# An antibody Fv against a sand fly replication factor a protein 3

The surface this binder covers is a patch of exposed loops and neighbouring strands on putative replication factor a protein 3 from Phlebotominae. Every structure here is modelled, and every verdict on binding comes from a prediction rather than a measurement.

Target sequence: MSDPLRTIVNGASLRINVGKQVSIIVKVDTYDIPGTLLKGITTDDATINVNLSAPLETNLRNRWVEVIGQASRPDTINNAEVIIFPDDGQELDKKSHNMMIQFLSNAPNVYSIR

Starting Fv: VH: QVQLVQSGAEVKKPGESVKVSCKASGYDSDILAIHWVRQAPGQGLEWMGWIYLPSAKTQYNEKFKGRVTITADKSTSTAYMELSSLRSEDTAVYYCARYIFSDDYWGQGTTVTVSS VL: DIQMTQSPSSLSASVGDRVTITCKASQNDDDDLAWYQQKPGKAPKLLISSASDRQSGVPSRFSGSGSGTDFTLTISSLQPEDFATYFCQQYLLGRVTFGQGTKVEIK

The two are predicted to dock like this:
């Protein structure tokens, strides 16, 4: 497998990155019974659908997680994996994160993740 | 509307295999996970396993380890459950089911009778 | 795997009664619990997911509660059409286990 570059997005920028491998932070809202279709709320309060590549290993409801996958529609990510943030008690700063997304959108080739 | 249509009833002898089909009809642009659940006469529901169609990954109830195989043909929107080395206690109604957030869809059930 | 113990196995009640059915998980199941209704000769129908989330079209007299190991389905005012068998189902991490069922009979 090649080492794909990821574009870091939020709800607003996901729609202009369809076709790309993306990384997005969401709060898990709900998921289907087998745990393979997840609905998440982005840092800018958009709802997205996430088709996971495999069932989740733990219950993540109401947790903030990183989702990495292929943007397939303006509100949908396919073949996704989930990365759980360490629970160190720190609050997610959504405003600063969204401002970082805005900055990275203006300099896309500087911040690529493998 | 999504409908799941299963193959017809089967009568089998111990030691044989059975393969039940489950065809999805109706438009659904979402990714499919198909579960197989059985119910022996007068008994409760028993999960057998599922298949996640995009990756063909499966997960099985360990009770059926080595005897159950779940497959799918994405081009025909059909899932299959094969149970081998049948025993009389495998006599049951076999259901396929699909779940989407606030809805569930079940096939009509396939009766498999295992008798000598 | 998580085992689900459902109680009672059967009950008889009158129209208008409050009916309570419980499920106990053998280990922590978080909120990954569903409730199903099954009428004779028919496939099950999902009533509640995520322990308390009522599905579309399910009457408000059905409610679910609990988390972890102890879960409850409540029918606040039993109706004639609620005569059925009810199952709990855990689905933590994509592995599924059903309770043995509770048959509700209308007097």

H: and L: mark the binder's heavy and light chains, and unprefixed residues are the target's. Numbering runs sequentially along each chain.

At the start, H:Tyr99 and L:Tyr91 rest against Ile33, H:Ala33 against Pro34, and H:Trp50 against Pro55. H:Tyr52 lies along Thr36, Leu52 and Ser53, while L:Asp32 forms a salt bridge with Arg61. Each round modifies the best design so far and is judged against it.

## Round 1: H:I31Y

What happens when an isoleucine in CDR-H1 becomes tyrosine?

Result: The variant is predicted to bind more tightly, and the replacement is kept. H:Ile31 only grazes Asn51, and the tyrosine finds no steady partner in this model. Elsewhere, L:Asp31 gains a salt bridge with Arg61. The local contacts do not explain the improvement.

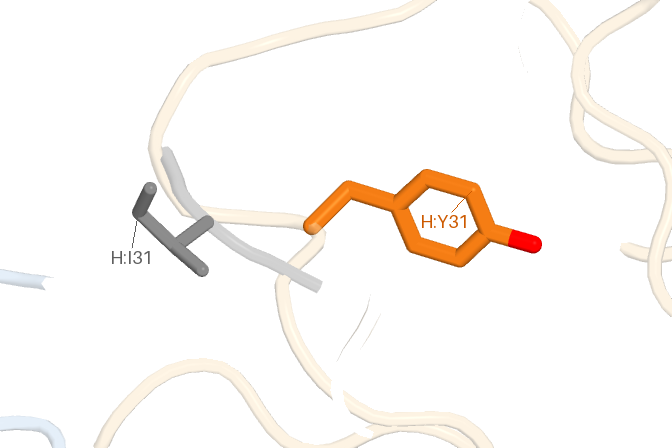
H:I31Y, with no target residue near enough to draw; close-ups show old side chains in gray, new ones in orange and target residues in blue. These views use one predicted model apiece and draw its polar contacts as dashes; the description keeps to bonds found in a majority of the models.

## Round 2: L:Y91N and L:G94T

How does CDR-L3 respond to asparagine for tyrosine and threonine for glycine?

Result: Predicted binding is about the same, so neither is kept. L:Tyr91 touches Tyr31, Asp32 and Ile33 and hydrogen-bonds to the Tyr31 backbone; asparagine retains only Ile33. L:Thr94 settles against Pro34, which glycine merely brushes. The binder shifts, gaining a hydrogen bond from H:His35 to the Ile33 backbone but losing the L:Asp31 salt bridge. Gains and losses may cancel.

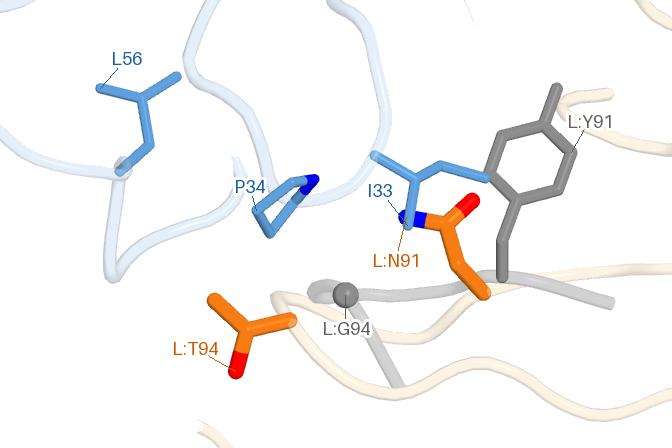
L:Y91N and L:G94T with target Ile33, Pro34 and Leu56.

## Round 3: H:A33I and H:I100F

What do larger nonpolar side chains do in CDR-H1 and CDR-H3?

Result: This pair is predicted to bind more tightly and is carried forward. Neither old residue has a steady contact in the preceding model. Now H:Ile33 sits against Pro34 and Thr36, and H:Phe100 reaches Leu37, although H:Tyr52 slips off Leu52. Covering more nonpolar surface probably helps, but the credit cannot be divided between the replacements.

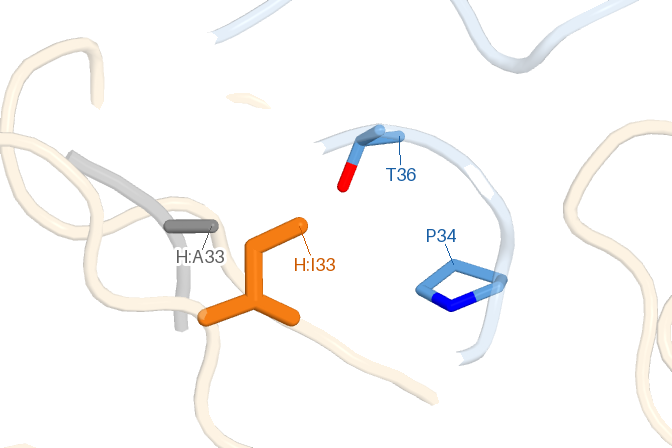
H:A33I with target Pro34 and Thr36.

## Round 4: L:L92I

Does swapping leucine for its isomer matter in CDR-L3?

Result: The design is predicted to bind more weakly, and leucine stays. Neither residue holds a steady target contact, and H:Tyr31 even gains one with Asn78. The contacts leave the loss unexplained; branching nearer the backbone might alter the loop's shape.

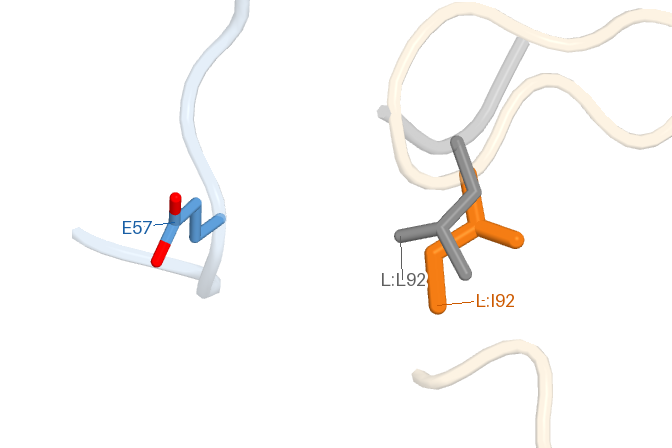
L:L92I with target Glu57.

## Round 5: H:P54K and L:D32E

What follows from lysine in CDR-H2 and a longer acid in CDR-L1?

Result: Tighter binding is predicted, and both are kept. H:Pro54 has no steady contact, while the lysine just reaches Asn79. L:Asp32 hydrogen-bonds to Tyr31, whereas glutamate touches and hydrogen-bonds to Asn59.

The binder also shifts. H:Tyr31 gains a backbone hydrogen bond to Thr36 and contacts with Leu52 and Asn78, while some contacts with Pro34 and Glu57 disappear. The gain may owe much to this reseating, and neither replacement is tested alone.

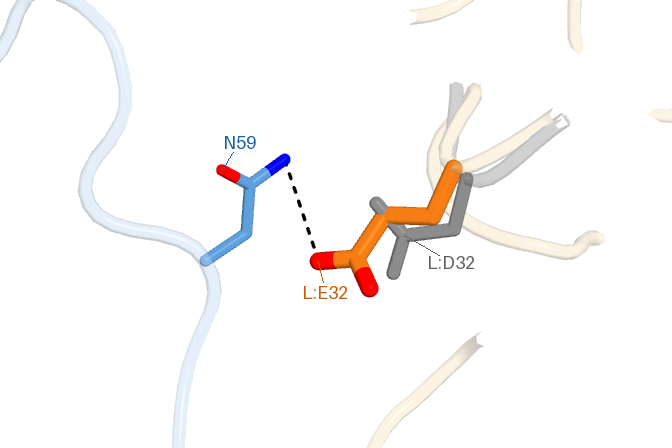
L:D32E with target Asn59.

## Round 6: H:K54T and H:F100G

What is the effect of threonine in CDR-H2 together with glycine in CDR-H3?

Result: The variant is predicted to bind far more weakly and is dropped. Threonine loses the lysine's light touch on Asn79. H:Phe100, by now resting on Ile33, gives way to a glycine that only skims Asp32. H:Tyr31 also loses its Thr36 hydrogen bond and Leu52 contact. Removing the ring plausibly leaves a gap and loosens the loop, though threonine may share the blame.

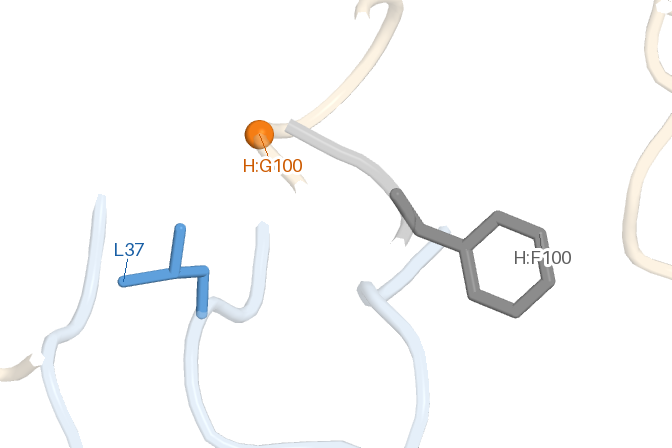
H:F100G with target Leu37.

## Round 7: H:I33K

How does lysine compare with isoleucine at this CDR-H1 position?

Result: Binding is predicted to be far weaker, so isoleucine stays. H:Ile33 nestles among the target's Ile33, Pro34, Thr36 and Pro55. With lysine, no reliable bound arrangement emerges, so its contacts cannot be read. Burying a charge in this largely nonpolar site is the likely cost.

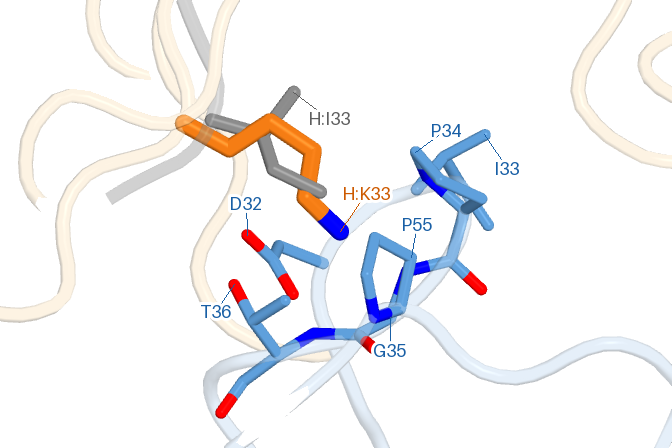
H:I33K laid onto the earlier design's pose, with target Asp32, Ile33, Pro34, Gly35, Thr36 and Pro55.

## Round 8: L:G94D

What does an aspartate do in place of the CDR-L3 glycine?

Result: Predicted binding hardly changes, and glycine is retained. Glycine brushes Ile33 and Pro34; aspartate leans on Pro34, and L:Glu32 gains a salt bridge with Arg61. The position seems to have room for a small side chain, but added contacts need not bring a benefit.

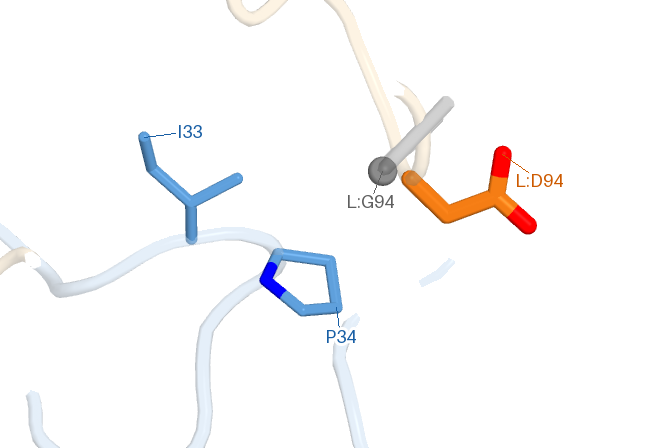
L:G94D with target Ile33 and Pro34.

## Round 9: L:Y91M and L:G94T

How does methionine fare in CDR-L3 alongside threonine?

Result: The pair is predicted to bind about as well and is not adopted. Methionine keeps the tyrosine's Ile33 contact and adds Pro34, which threonine also meets more fully than glycine. H:Phe100 gains Tyr31, but H:Ile33 loses the target's Ile33. Together with round 2, this suggests that L:91 need not be aromatic, at least beside L:Thr94.

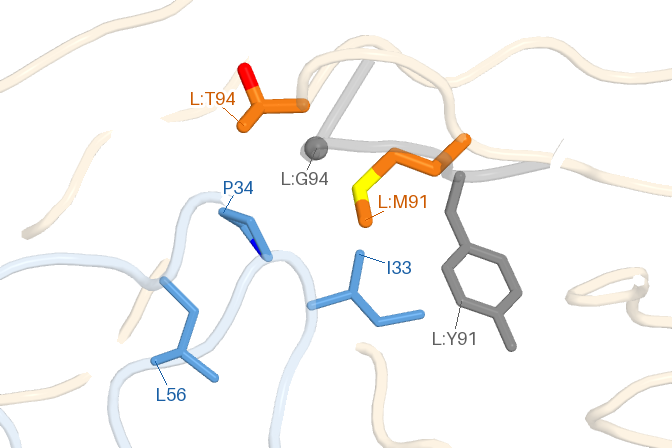
L:Y91M and L:G94T with target Ile33, Pro34 and Leu56.

## Round 10: H:D28H and L:D30N

What happens when aspartates in CDR-H1 and CDR-L1 become histidine and asparagine?

Result: Predicted binding stays level, and the best design so far is unchanged. H:Asp28 touches and hydrogen-bonds to Asn51 and forms a salt bridge with Arg73; histidine keeps none of this. Either residue at L:30 only grazes Asn59. The lost polar bonds may be worth little because water can take their place.

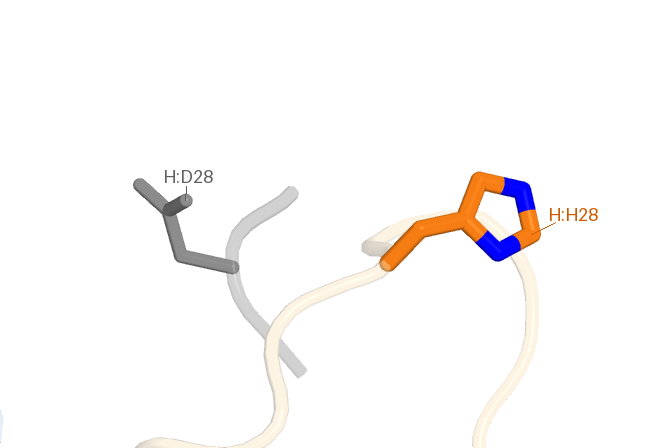
H:D28H, with no target residue near enough to draw.

## Round 11: H:F100Y

What difference does a hydroxyl make on this CDR-H3 ring?

Result: Weaker binding is predicted, so phenylalanine stays. The ring trades Ile33 for Leu37. H:Tyr99 loses its backbone-to-backbone hydrogen bond with Ile33, and H:Ile33 loses the target's Ile33 and Pro55. New hydrogen bonds to Asn79 and Asn59 do not compensate. Accommodating the hydroxyl may disturb the fit around Ile33.

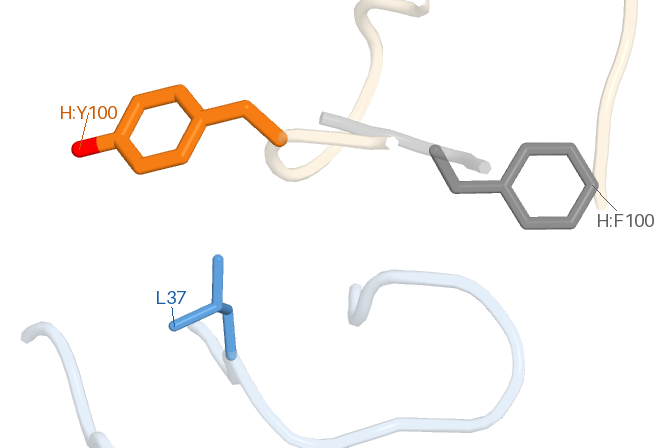
H:F100Y with target Leu37.

## Round 12: H:Y27N and H:W50H

How do smaller polar residues serve in place of aromatics in CDR-H1 and CDR-H2?

Result: This design is predicted to bind far more weakly and is set aside. H:Tyr27 barely reaches Arg73, but H:Trp50 lies against Pro34 and Pro55. Neither new residue makes a steady contact, and the binder shifts, pulling H:Tyr31 from Thr36 and Leu52. Broad aromatic faces suit proline rings, so losing tryptophan is the likelier cause, though it is not isolated.

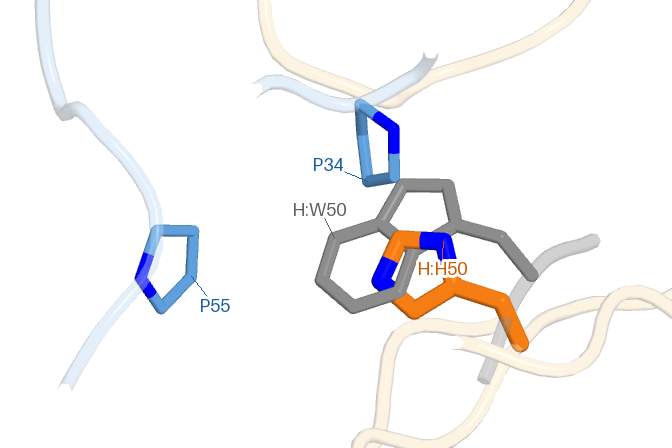
H:W50H with target Pro34 and Pro55.

## Round 13: H:D28Q and H:Y31L

What do glutamine and leucine do together in CDR-H1?

Result: Much weaker binding is predicted, and both are rejected. Glutamine gives up the aspartate's links to Asn51 and Arg73. H:Tyr31 spans Leu37, Asn51, Leu52 and Asn78, with hydrogen bonds to Thr36 and the Asn79 backbone; leucine keeps only the Asn51 contact. Since round 10 tolerates losing the H:Asp28 contacts, the missing tyrosine is the stronger suspect.

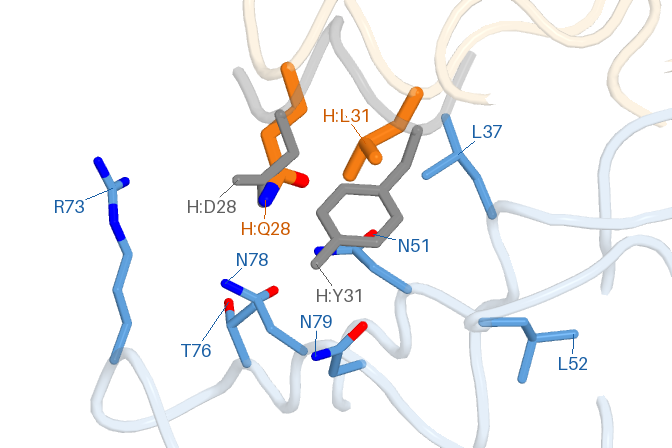
H:Y31L and H:D28Q with target Leu37, Asn51, Leu52, Arg73, Thr76, Asn78 and Asn79.

## Round 14: H:D28N and L:E32Y

What comes of an amide in CDR-H1 and a tyrosine in CDR-L1, each replacing an acid?

Result: The variant is predicted to bind far more weakly and is discarded. Beforehand, H:Asp28 engages Asn51 and Arg73, and L:Glu32 hydrogen-bonds to Asn59. Afterwards, the model offers no trustworthy placement of the binder. Round 10 points suspicion toward the bulky tyrosine, but the cause remains uncertain.

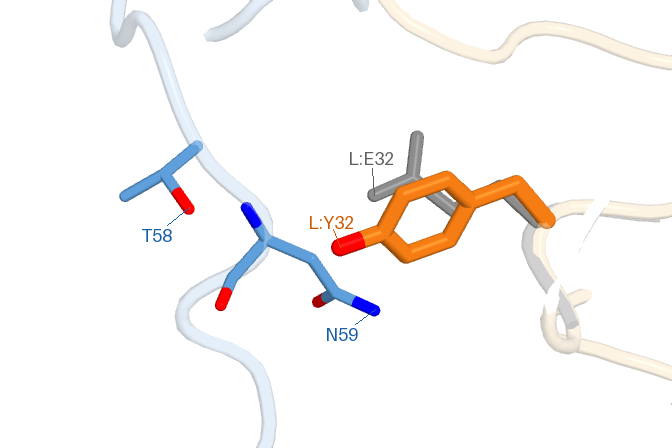
L:E32Y laid onto the earlier design's pose, with target Thr58 and Asn59.

## Round 15: H:I33L and L:S49P

How does leucine in CDR-H1 combine with proline in the light-chain framework?

Result: The combination is predicted to bind more weakly and is not kept. Leucine retains Pro34, Thr36 and Pro55 but misses the target's Ile33. Proline loses serine's faint contact with Arg61. Round 10 loses the same Ile33 contact without penalty, so a subtler misfit or backbone strain from proline may be responsible.

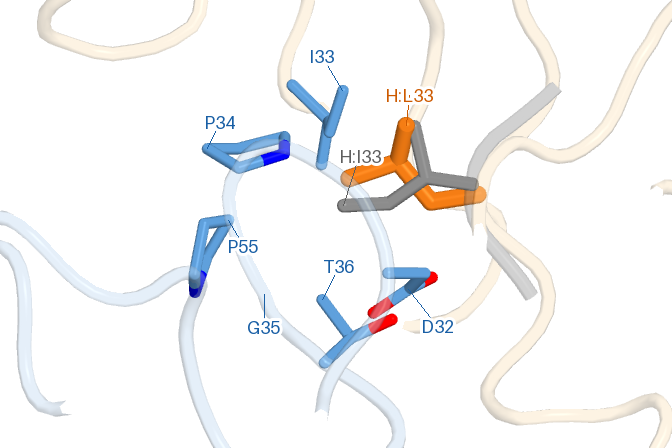
H:I33L with target Asp32, Ile33, Pro34, Gly35, Thr36 and Pro55.

## Round 16: H:Y52F

What difference does removing a hydroxyl make in CDR-H2?

Result: The design is predicted to bind more tightly, and the replacement is kept. Phenylalanine preserves the tyrosine's contacts with Thr36, Ser53 and Pro55 but lacks its hydrogen bond to the Leu52 backbone. H:Lys54 gains a hydrogen bond to Asn79. The hydroxyl's bond may not repay the cost of shedding its surrounding water.

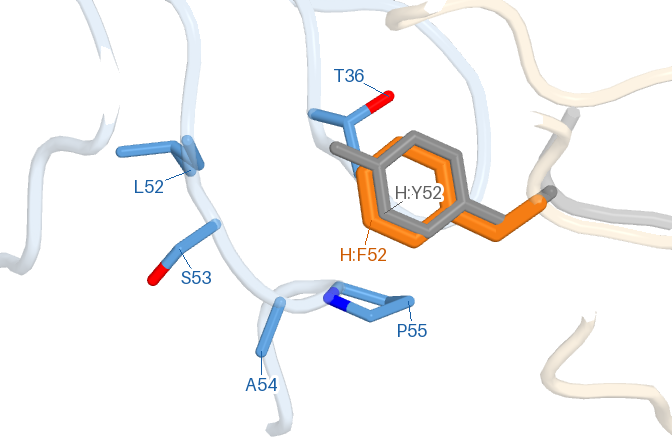
H:Y52F with target Thr36, Leu52, Ser53, Ala54 and Pro55.

## The best design overall

The round 16 design carries H:I31Y, H:A33I, H:Y52F, H:P54K, H:I100F and L:D32E. It is predicted to bind far more tightly than the starting Fv, with a confidently modelled interface.

Final Fv: VH: QVQLVQSGAEVKKPGESVKVSCKASGYDSDYLIIHWVRQAPGQGLEWMGWIFLKSAKTQYNEKFKGRVTITADKSTSTAYMELSSLRSEDTAVYYCARYFFSDDYWGQGTTVTVSS VL: DIQMTQSPSSLSASVGDRVTITCKASQNDDDELAWYQQKPGKAPKLLISSASDRQSGVPSRFSGSGSGTDFTLTISSLQPEDFATYFCQQYLLGRVTFGQGTKVEIK

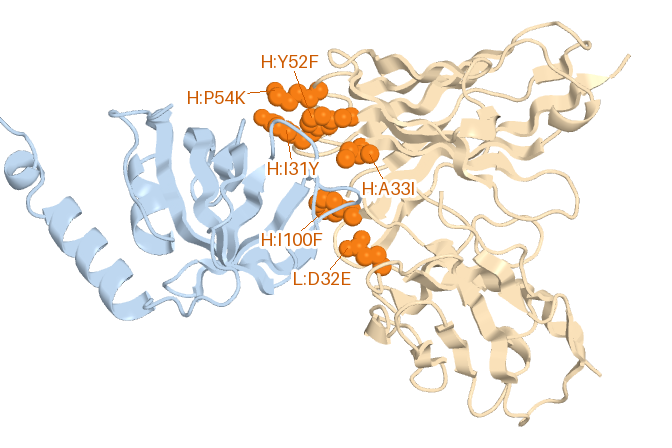
The final complex, with the target pale blue, the binder pale orange and side chains that differ from the start as orange spheres.

## What this target wants from a binder

The predictions favor nonpolar cover for the target's Ile33, Pro34, Thr36 and Pro55, supplied by isoleucine at H:33, tryptophan at H:50 and phenylalanine at H:52. H:Tyr99 and H:His35 hydrogen-bond to the Ile33 backbone. At H:100, phenylalanine is favored over tyrosine, although it has no steady target contact in the final model.

Beside this core, the models favor tyrosine at H:31, whose ring and hydrogen bonding suit the mixed surface of Leu37, Asn51, Leu52, Asn78 and Asn79. H:Lys54 and L:Glu32, adopted together, offer long polar side chains to Asn79 and Asn59. L:91, L:94 and the H:Asp28 salt bridge appear more negotiable.

The predictions argue against lysine at H:33, a hydroxyl on the H:52 or H:100 ring, and isoleucine at L:92. On the less direct evidence of paired replacements, they also discourage shrinking H:31, H:50 or H:100, a bulky ring at L:32, and leucine at H:33 combined with proline at L:49.